# Antibody mutations against a regulator of ribonuclease activity B domain-containing protein

Target, regulator of ribonuclease activity B domain-containing protein: MQRNPDLYPNDDNGDTLWHIAQQGVDLSKPREIAFSVVFPTKESALEFSVTLLRFEQKVRCCHYAENTAFPMDVTVYPTMVPSYKAISAFEEELATEAKPLGGLNDGWEFSVDTKDA

Starting antibody Fv, with heavy (HC) and light (LC) chains each numbered sequentially: VH: EVQLQESGPSLVKPSQTLSLTCSVTGDSLTFFAESWIRKFPGNKLEYMGYITFSDNTYYHPSLKSRISITRDTSKNQHYLQLSSVTTEDTATYYCANASLNYWGEGTLVTVSA VL: DIVLTQSPATLSVTPGDSVSLSCRASQSVSSRLHWYQQKSHESPRLLIKYASSRESGIPSRFSGSGSGTDFTLSINSVETEDFGMYFCQQDVDLPYTFGGGTKLEIK

A model of the two together, with the target as the first chain:
Amino acid sequence: MQRNPDLYPNDDNGDTLWHIAQQGVDLSKPREIAFSVVFPTKESALEFSVTLLRFEQKVRCCHYAENTAFPMDVTVYPTMVPSYKAISAFEEELATEAKPLGGLNDGWEFSVDTKDA
Amino acid sequence: EVQLQESGPSLVKPSQTLSLTCSVTGDSLTFFAESWIRKFPGNKLEYMGYITFSDNTYYHPSLKSRISITRDTSKNQHYLQLSSVTTEDTATYYCANASLNYWGEGTLVTVSA
Amino acid sequence: DIVLTQSPATLSVTPGDSVSLSCRASQSVSSRLHWYQQKSHESPRLLIKYASSRESGIPSRFSGSGSGTDFTLSINSVETEDFGMYFCQQDVDLPYTFGGGTKLEIK
Repeated sequence: MQRNPDLYPNDDNGDTLWHIAQQGVDLSKPREIAFSVVFPTKESALEFSVTLLRFEQKVRCCHYAENTAFPMDVTVYPTMVPSYKAISAFEEELATEAKPLGGLNDGWEFSVDTKDA
Repeated sequence: EVQLQESGPSLVKPSQTLSLTCSVTGDSLTFFAESWIRKFPGNKLEYMGYITFSDNTYYHPSLKSRISITRDTSKNQHYLQLSSVTTEDTATYYCANASLNYWGEGTLVTVSA
Repeated sequence: DIVLTQSPATLSVTPGDSVSLSCRASQSVSSRLHWYQQKSHESPRLLIKYASSRESGIPSRFSGSGSGTDFTLSINSVETEDFGMYFCQQDVDLPYTFGGGTKLEIK
């Protein structure tokens, strides 16, 4: 299988999607994807969560005391076909909303079921 | 980069329906909501409402009986309809994203007999 | 509805002056108060989000402060490109509302 740079550009998202595709995962199916955004304060994390909830996003907010600089994690769970374009666009929208609150995108993941390979 | 552009007629007669289209271009599409805002003569801004990607809408209470916001994701467009217009609906109309950091260029709609 | 009252209505200044624009909310909006600039024949441009967070690409001479009901936009050393309208906006409660604006004009 040869890597198509239009589907798997040479960056972190392209590399991750290429690795997942090489495992035989069907990337044409819609999947719930967990996107993490981390915040330095509880107040900022809560403000970000309020914005997401107003626009009907599924969210979870957790505190991780071990991360002293960014202890608050807000995870959002949109359903999408996990293409490079869709994932990168959602990350950009999250970054736009998070940056004024001091938040930083912290990656994404979704569950892989071997029967879907 | 995301770009928004309003289109539609610039002149509408009283009692007719004002219909505007917002076209969104660029790969960074909004996933939360699309908004409409208008600016009256005299620099008063009014948030008219939004539509979410789940097709839920919010409308300003003063407009609720006359306003409809819809969308077509296959065309990357969303639409404003405002029925039974009067001269008081003369304004510059803007579309924008949920965070109001991306705005269209605006289109002036004049309601005149 | 939350009413945002901006003052003064007009500021006449010479380039190089430093100015402060006021926005007062009829009830607490906590930090959900945002500032926009609008020049003639242009769309509104986001300057400051959440009272004090400067948007990307906005010059450092712009700053915001305040929380609750009293908010200030400051411009240190006004440049000729800064003249125009300034609006505050709240998104704590629907309907979202804008202030009436402050016109910054050349003296």

All structures and binding effects described here come from computation, not from experiment.

## Step 1: LC Y96->F

LC Y96, in CDR-L3, only grazes target R54 and F55. With phenylalanine here, the modelled interaction gets stronger, and the mutation is carried forward. LC F96 packs against target R54, while LC R32 gains a hydrogen bond to the backbone of target E47. Removing the hydroxyl probably leaves a side chain better suited to nonpolar contact.

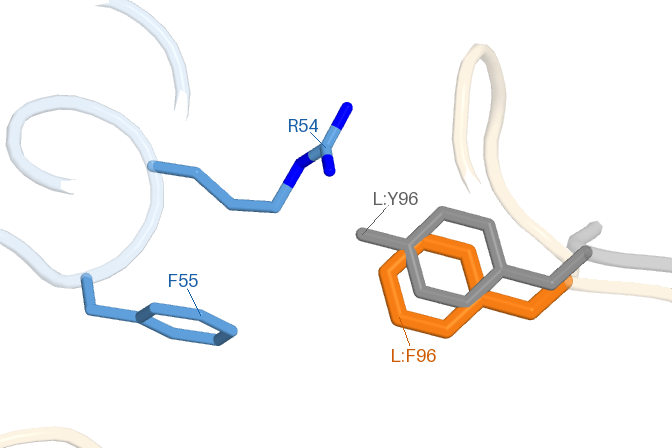
LC Y96->F beside target R54 and F55, with the old side chain gray, the new one orange and target residues blue. In every panel, a dashed line is a polar contact in that particular model; the description keeps to bonds found in a majority of the models.

## Step 2: LC D91->R

In CDR-L3, LC D91 hydrogen-bonds through its backbone to target R54. Computed binding goes down sharply with arginine, so aspartate stays. The antibody adopts a different pose, in which LC R91 forms a salt bridge with target E92. A long, positive side chain near target R54 may be incompatible with the original arrangement.

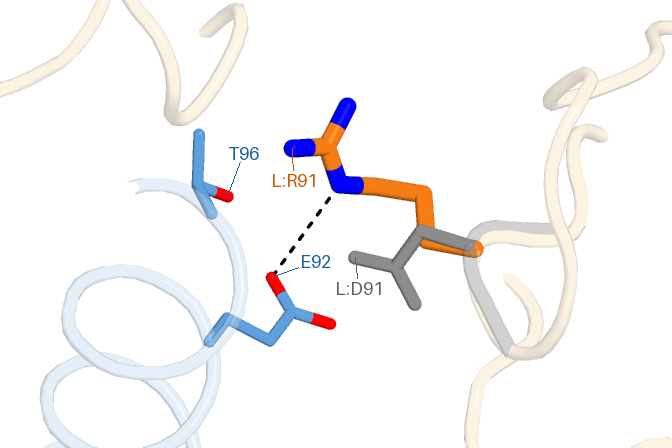
LC D91->R with target E92 and T96, the old binder superimposed on the new pose.

## Step 3: HC F32->Y

HC F32, in CDR-H1, lies against target L52, F55, Q57, F90, E93, L94 and E97, and its backbone hydrogen-bonds to E93. Tyrosine is predicted to be harmful and is dropped. It loses contact with target L94 and E97, and the backbone bonds from HC 31 and 32 to target E93 disappear. This partly hydrophobic pocket seems to accommodate an added hydroxyl poorly.

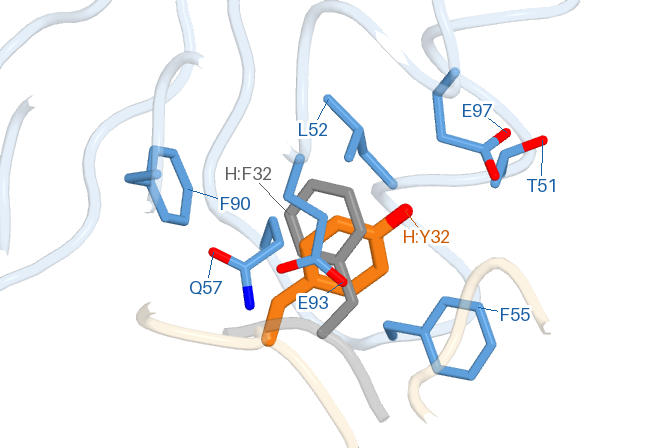
HC F32->Y among target T51, L52, F55, Q57, F90, E93 and E97.

## Step 4: LC F96->I

LC F96 rests against target R54. Isoleucine is predicted to be tolerated, with no clear gain, so the best design so far keeps phenylalanine. LC I96 makes only glancing contact with target R54, suggesting that nonpolar character matters more here than an aromatic ring.

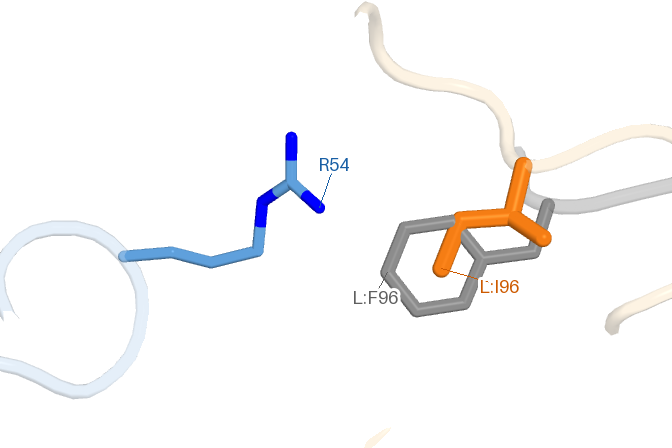
LC F96->I next to target R54.

## Step 5: LC R32->N

LC R32, in CDR-L1, engages target E47 through packing, a salt bridge and a backbone hydrogen bond. It also hydrogen-bonds to target T51, though it sits near the like charge of target R54. With asparagine, the modelled interaction gets much weaker, and arginine is retained.

LC N32 hardly reaches target E47. Elsewhere, new contacts appear, including HC F53 with target M80, but the hydrogen bonds from HC F31 to target E93 and LC S53 to target P100 are lost. Arginine's reach and charge apparently outweigh any repulsion.

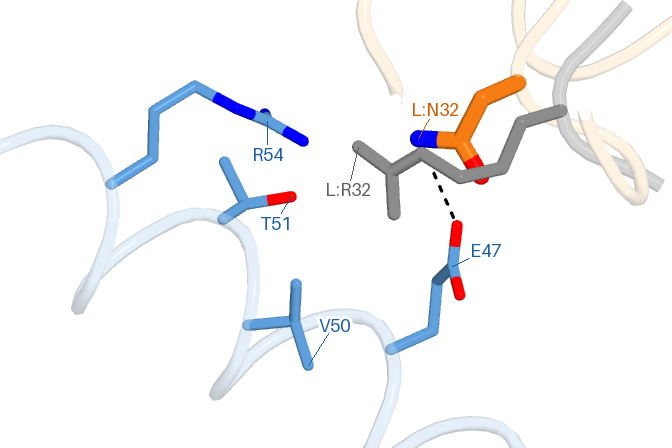
LC R32->N with target E47, V50, T51 and R54.

## Step 6: HC E34->W

HC E34, in CDR-H1, has no stable contact with the target. Tryptophan is predicted to be advantageous and joins the best design so far. It has no stable target contact either, but its neighbours change: HC T30 hydrogen-bonds to target E93, HC F31 meets target M80, and HC F53 meets target E56. HC F32 loses its backbone bond to target E93. Direct contacts do not explain the gain, which may come from altered packing beneath the loops.

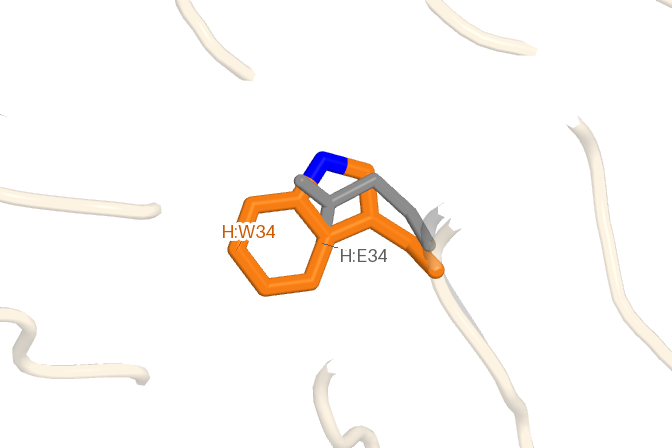
HC E34->W, with no target residue near enough to be drawn.

## Step 7: HC F32->L

HC F32 now touches target L52, F55, Q57, F90, E93 and E97. Leucine leaves computed binding about level and is not adopted. HC L32 restores the backbone hydrogen bond to target E93 but loses L52 and F90, and HC F53 leaves target E56. The recovered bond and the reduced packing may roughly cancel.

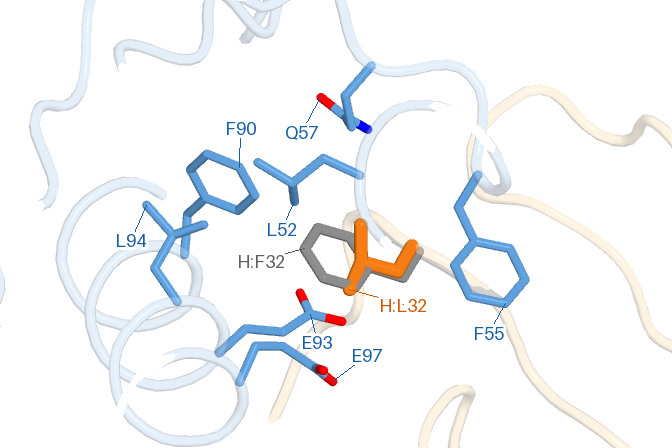
HC F32->L among target L52, F55, Q57, F90, E93, L94 and E97.

## Step 8: HC A98->G

The methyl group of HC A98, in CDR-H3, packs against target F55. Computed binding goes up with glycine, which is carried forward. HC G98 only brushes target F55, but HC N101 now packs against target T96 and HC Y102 hydrogen-bonds to it. HC T30 gives up its bond to target E93. Extra room or backbone freedom plausibly lets CDR-H3 settle against the target helix.

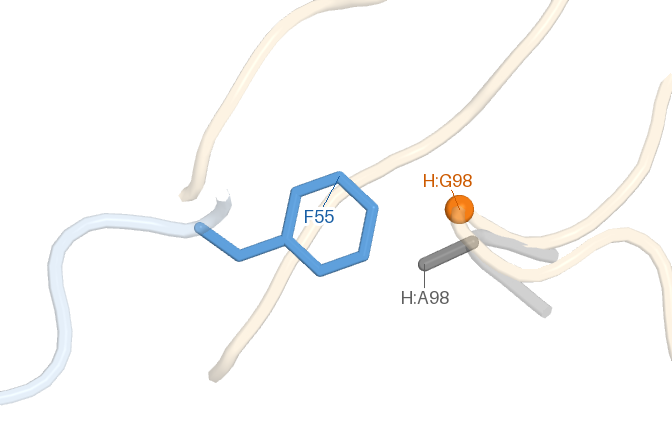
HC A98->G beside target F55.

## Step 9: HC F32->L

With HC G98 in place, HC F32 still contacts target L52, F55, Q57, F90, E93 and E97. Here leucine is predicted to be helpful, and it enters the best design so far. HC L32 keeps all these contacts except Q57 and adds the backbone hydrogen bond to target E93.

CDR-H2 also adjusts. HC Y50 bonds to the backbone of target R54 and HC F53 packs against target P78 and M80, while HC T52 and S54 release target E56. The background differs from step 7 only at HC 98, so glycine there probably lets the smaller leucine sit deeper in the pocket.

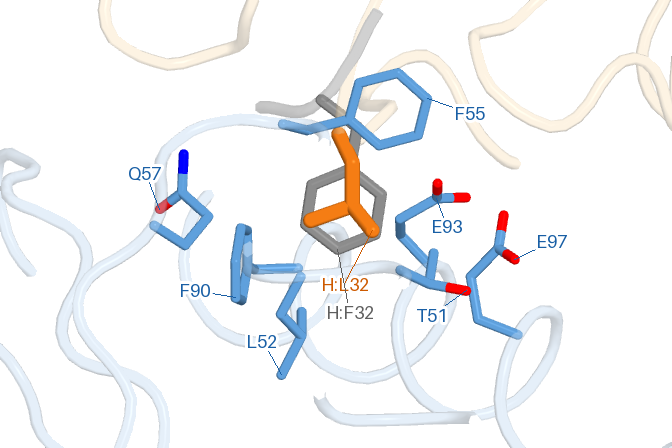
HC F32->L with target T51, L52, F55, Q57, F90, E93 and E97.

## Step 10: HC S99->R

HC S99, in CDR-H3, hydrogen-bonds to target E97. Arginine is predicted to be severely damaging, so serine stays. HC R99 does form a salt bridge with target E97, but HC F31 loses its packing on target E93. The contacts do not fully explain so large a loss; arginine may be too bulky for this site.

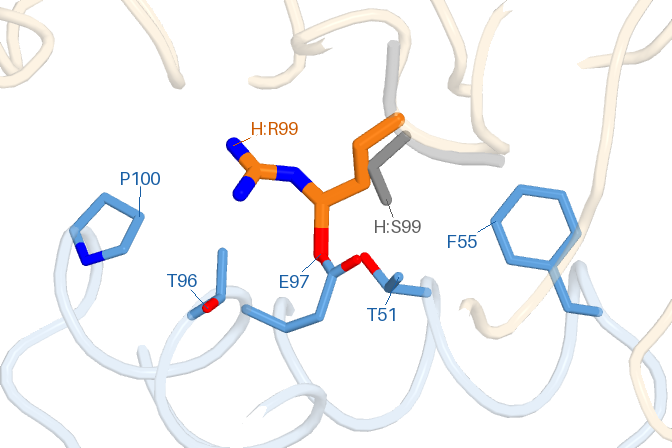
HC S99->R amid target T51, F55, T96, E97 and P100.

## Step 11: HC G98->L

HC G98 makes only faint contact with target F55. With leucine, computed binding goes down steeply, and glycine is kept. No reliable pose emerges, so new contacts cannot be assigned. The order of preference, glycine over alanine over leucine, suggests that there is very little room here.

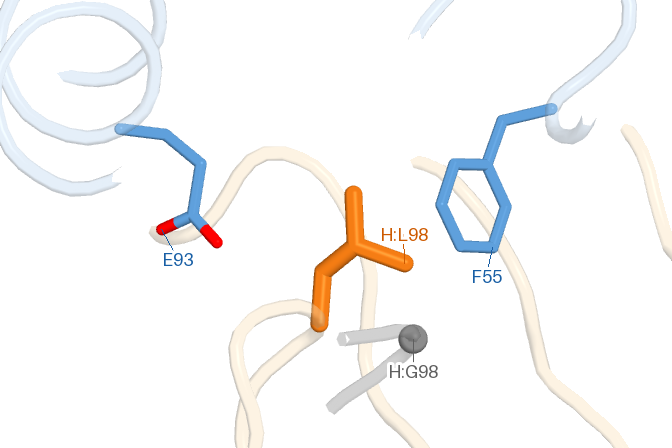
HC G98->L near target F55 and E93.

## Step 12: HC Y102->Q

HC Y102, at the end of CDR-H3, leans on target T96. Glutamine is predicted to be harmless but offers no advantage, so tyrosine remains. HC Q102 has no lasting target contact, while LC S56 gains a hydrogen bond to target K99. The ring's contact seems dispensable, or is offset by this new bond.

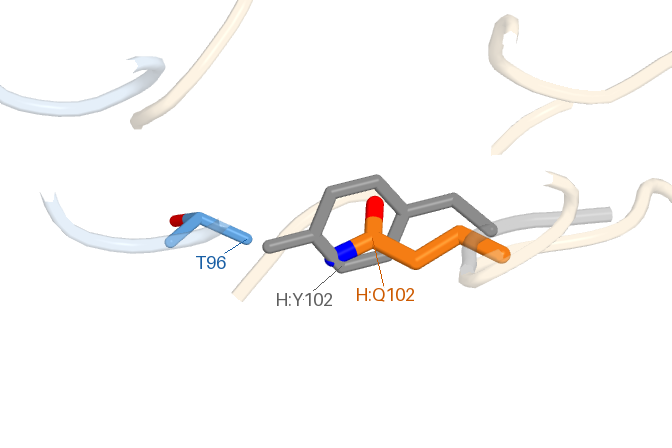
HC Y102->Q beside target T96.

## Step 13: HC F53->K

In CDR-H2, HC F53 covers target P78, M80 and F90. The modelled interaction is about as strong with lysine, and the best design so far is unchanged. The pose shifts, leaving HC K53 skimming target E56, Q57, K58, Y77 and P78. HC D27 and L29 pick up target S83 and K85, respectively, as HC T30, F31 and L32 lose contacts. One set of interactions appears to substitute for another.

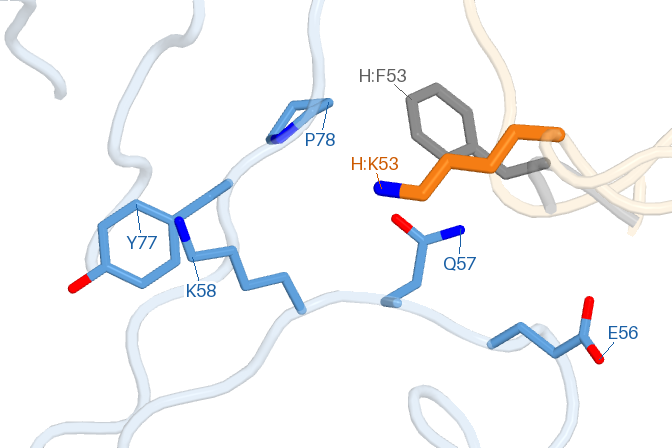
HC F53->K with target E56, Q57, K58, Y77 and P78, the old binder superimposed on the new pose.

## Step 14: HC N56->S

HC N56, in CDR-H2, packs against target E56 and hydrogen-bonds to it. Serine makes no clear difference to computed binding and is not carried forward. It preserves the hydrogen bond without the packing, and LC S56 bonds to target K99. A small polar side chain is probably enough here.

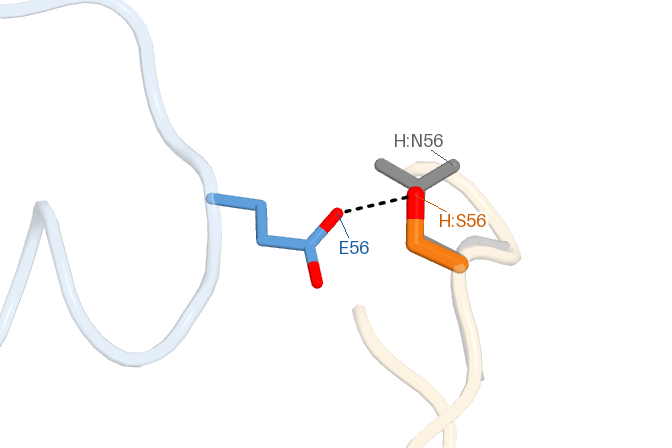
HC N56->S next to target E56.

## Step 15: LC S30->H

LC S30, in CDR-L1, is only just in touch with target E47. Histidine is predicted to be tolerated without benefit, so serine stays. LC H30 makes no steady target contact, and elsewhere HC D27 comes near the like charge of target E92. LC 30 seems to contribute little with either side chain.

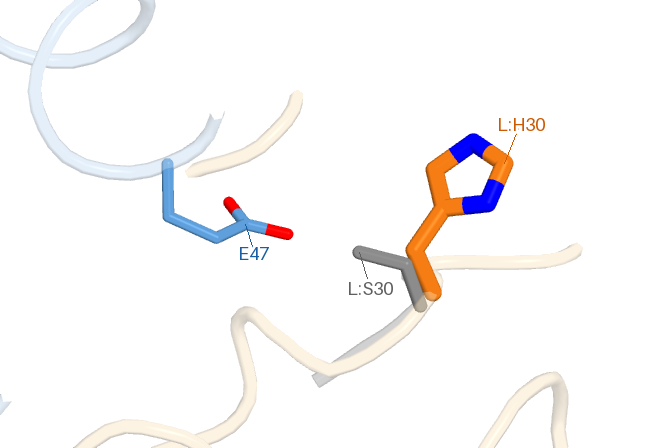
LC S30->H near target E47.

## Step 16: LC R32->Y

LC R32 retains its salt bridge and hydrogen bonds with target E47 and T51, and also packs against target V50. With tyrosine, the modelled interaction gets weaker, and the mutation is dropped. LC Y32 packs against and hydrogen-bonds to target E47 but cannot form a salt bridge.

The pose shifts: HC D27 and L29 approach target K85, while HC T30, L32 and Y50 lose contacts. Together with step 5, this suggests that a neutral side chain replaces only part of what arginine provides.

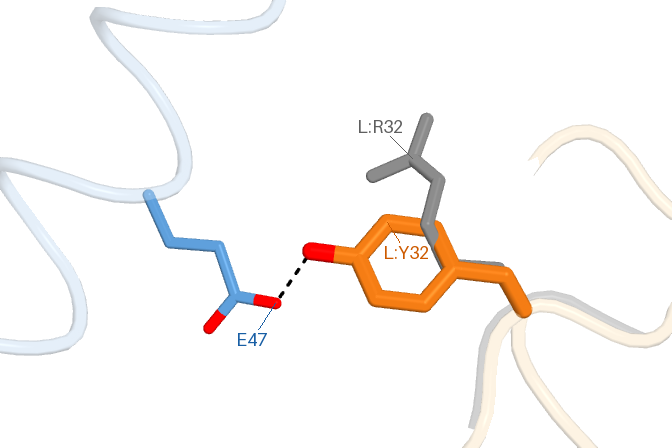
LC R32->Y with target E47, the old binder superimposed on the new pose.

## The final design

The best design overall comes from step 9 and combines LC Y96->F with HC E34->W, A98->G and F32->L. Its computed binding is far above that of the starting antibody, and its interface is predicted with confidence.

Final sequence: VH: EVQLQESGPSLVKPSQTLSLTCSVTGDSLTFLAWSWIRKFPGNKLEYMGYITFSDNTYYHPSLKSRISITRDTSKNQHYLQLSSVTTEDTATYYCANGSLNYWGEGTLVTVSA VL: DIVLTQSPATLSVTPGDSVSLSCRASQSVSSRLHWYQQKSHESPRLLIKYASSRESGIPSRFSGSGSGTDFTLSINSVETEDFGMYFCQQDVDLPFTFGGGTKLEIK

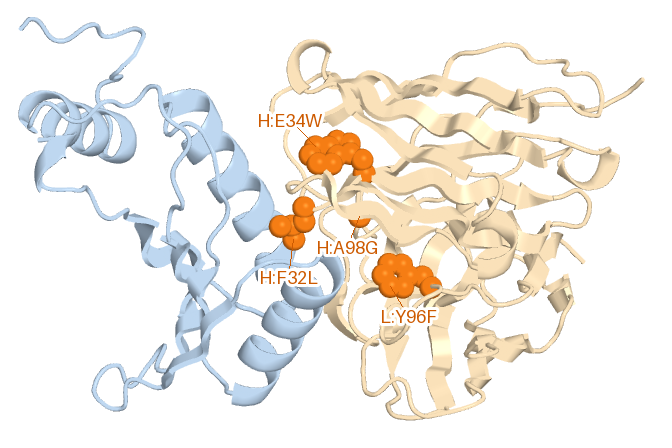
The whole final complex, with the target pale blue, the binder pale orange and side chains that differ from the start as orange spheres.

## What this target wants from a binder

The predictions favor a hydrophobic side chain at HC 32, in the pocket lined by target L52, F55 and F90, with a backbone hydrogen bond to target E93. Leucine does best when paired with glycine at HC 98. Target F55 is further enclosed by HC A33, Y50 and T52 and by LC 96, where nonpolar phenylalanine or isoleucine is preferred. Tryptophan at HC 34 appears to help indirectly.

Around this core, the models favor arginine at LC 32 for target E47 and T51, and a small hydrogen-bonding serine at HC 99 for target E97. LC V92 and D93 hold target R54, and LC K49, Y50 and S53 cover target P100, though these positions are untested. HC 53, 56 and 102 and LC 30 each accept the substitution tried.

The predictions argue against tyrosine at HC 32, bulk at HC 98, neutral replacements at LC 32, and arginine at HC 99 or LC 91. At those last positions, a new salt bridge to a target glutamate still comes with much weaker computed binding.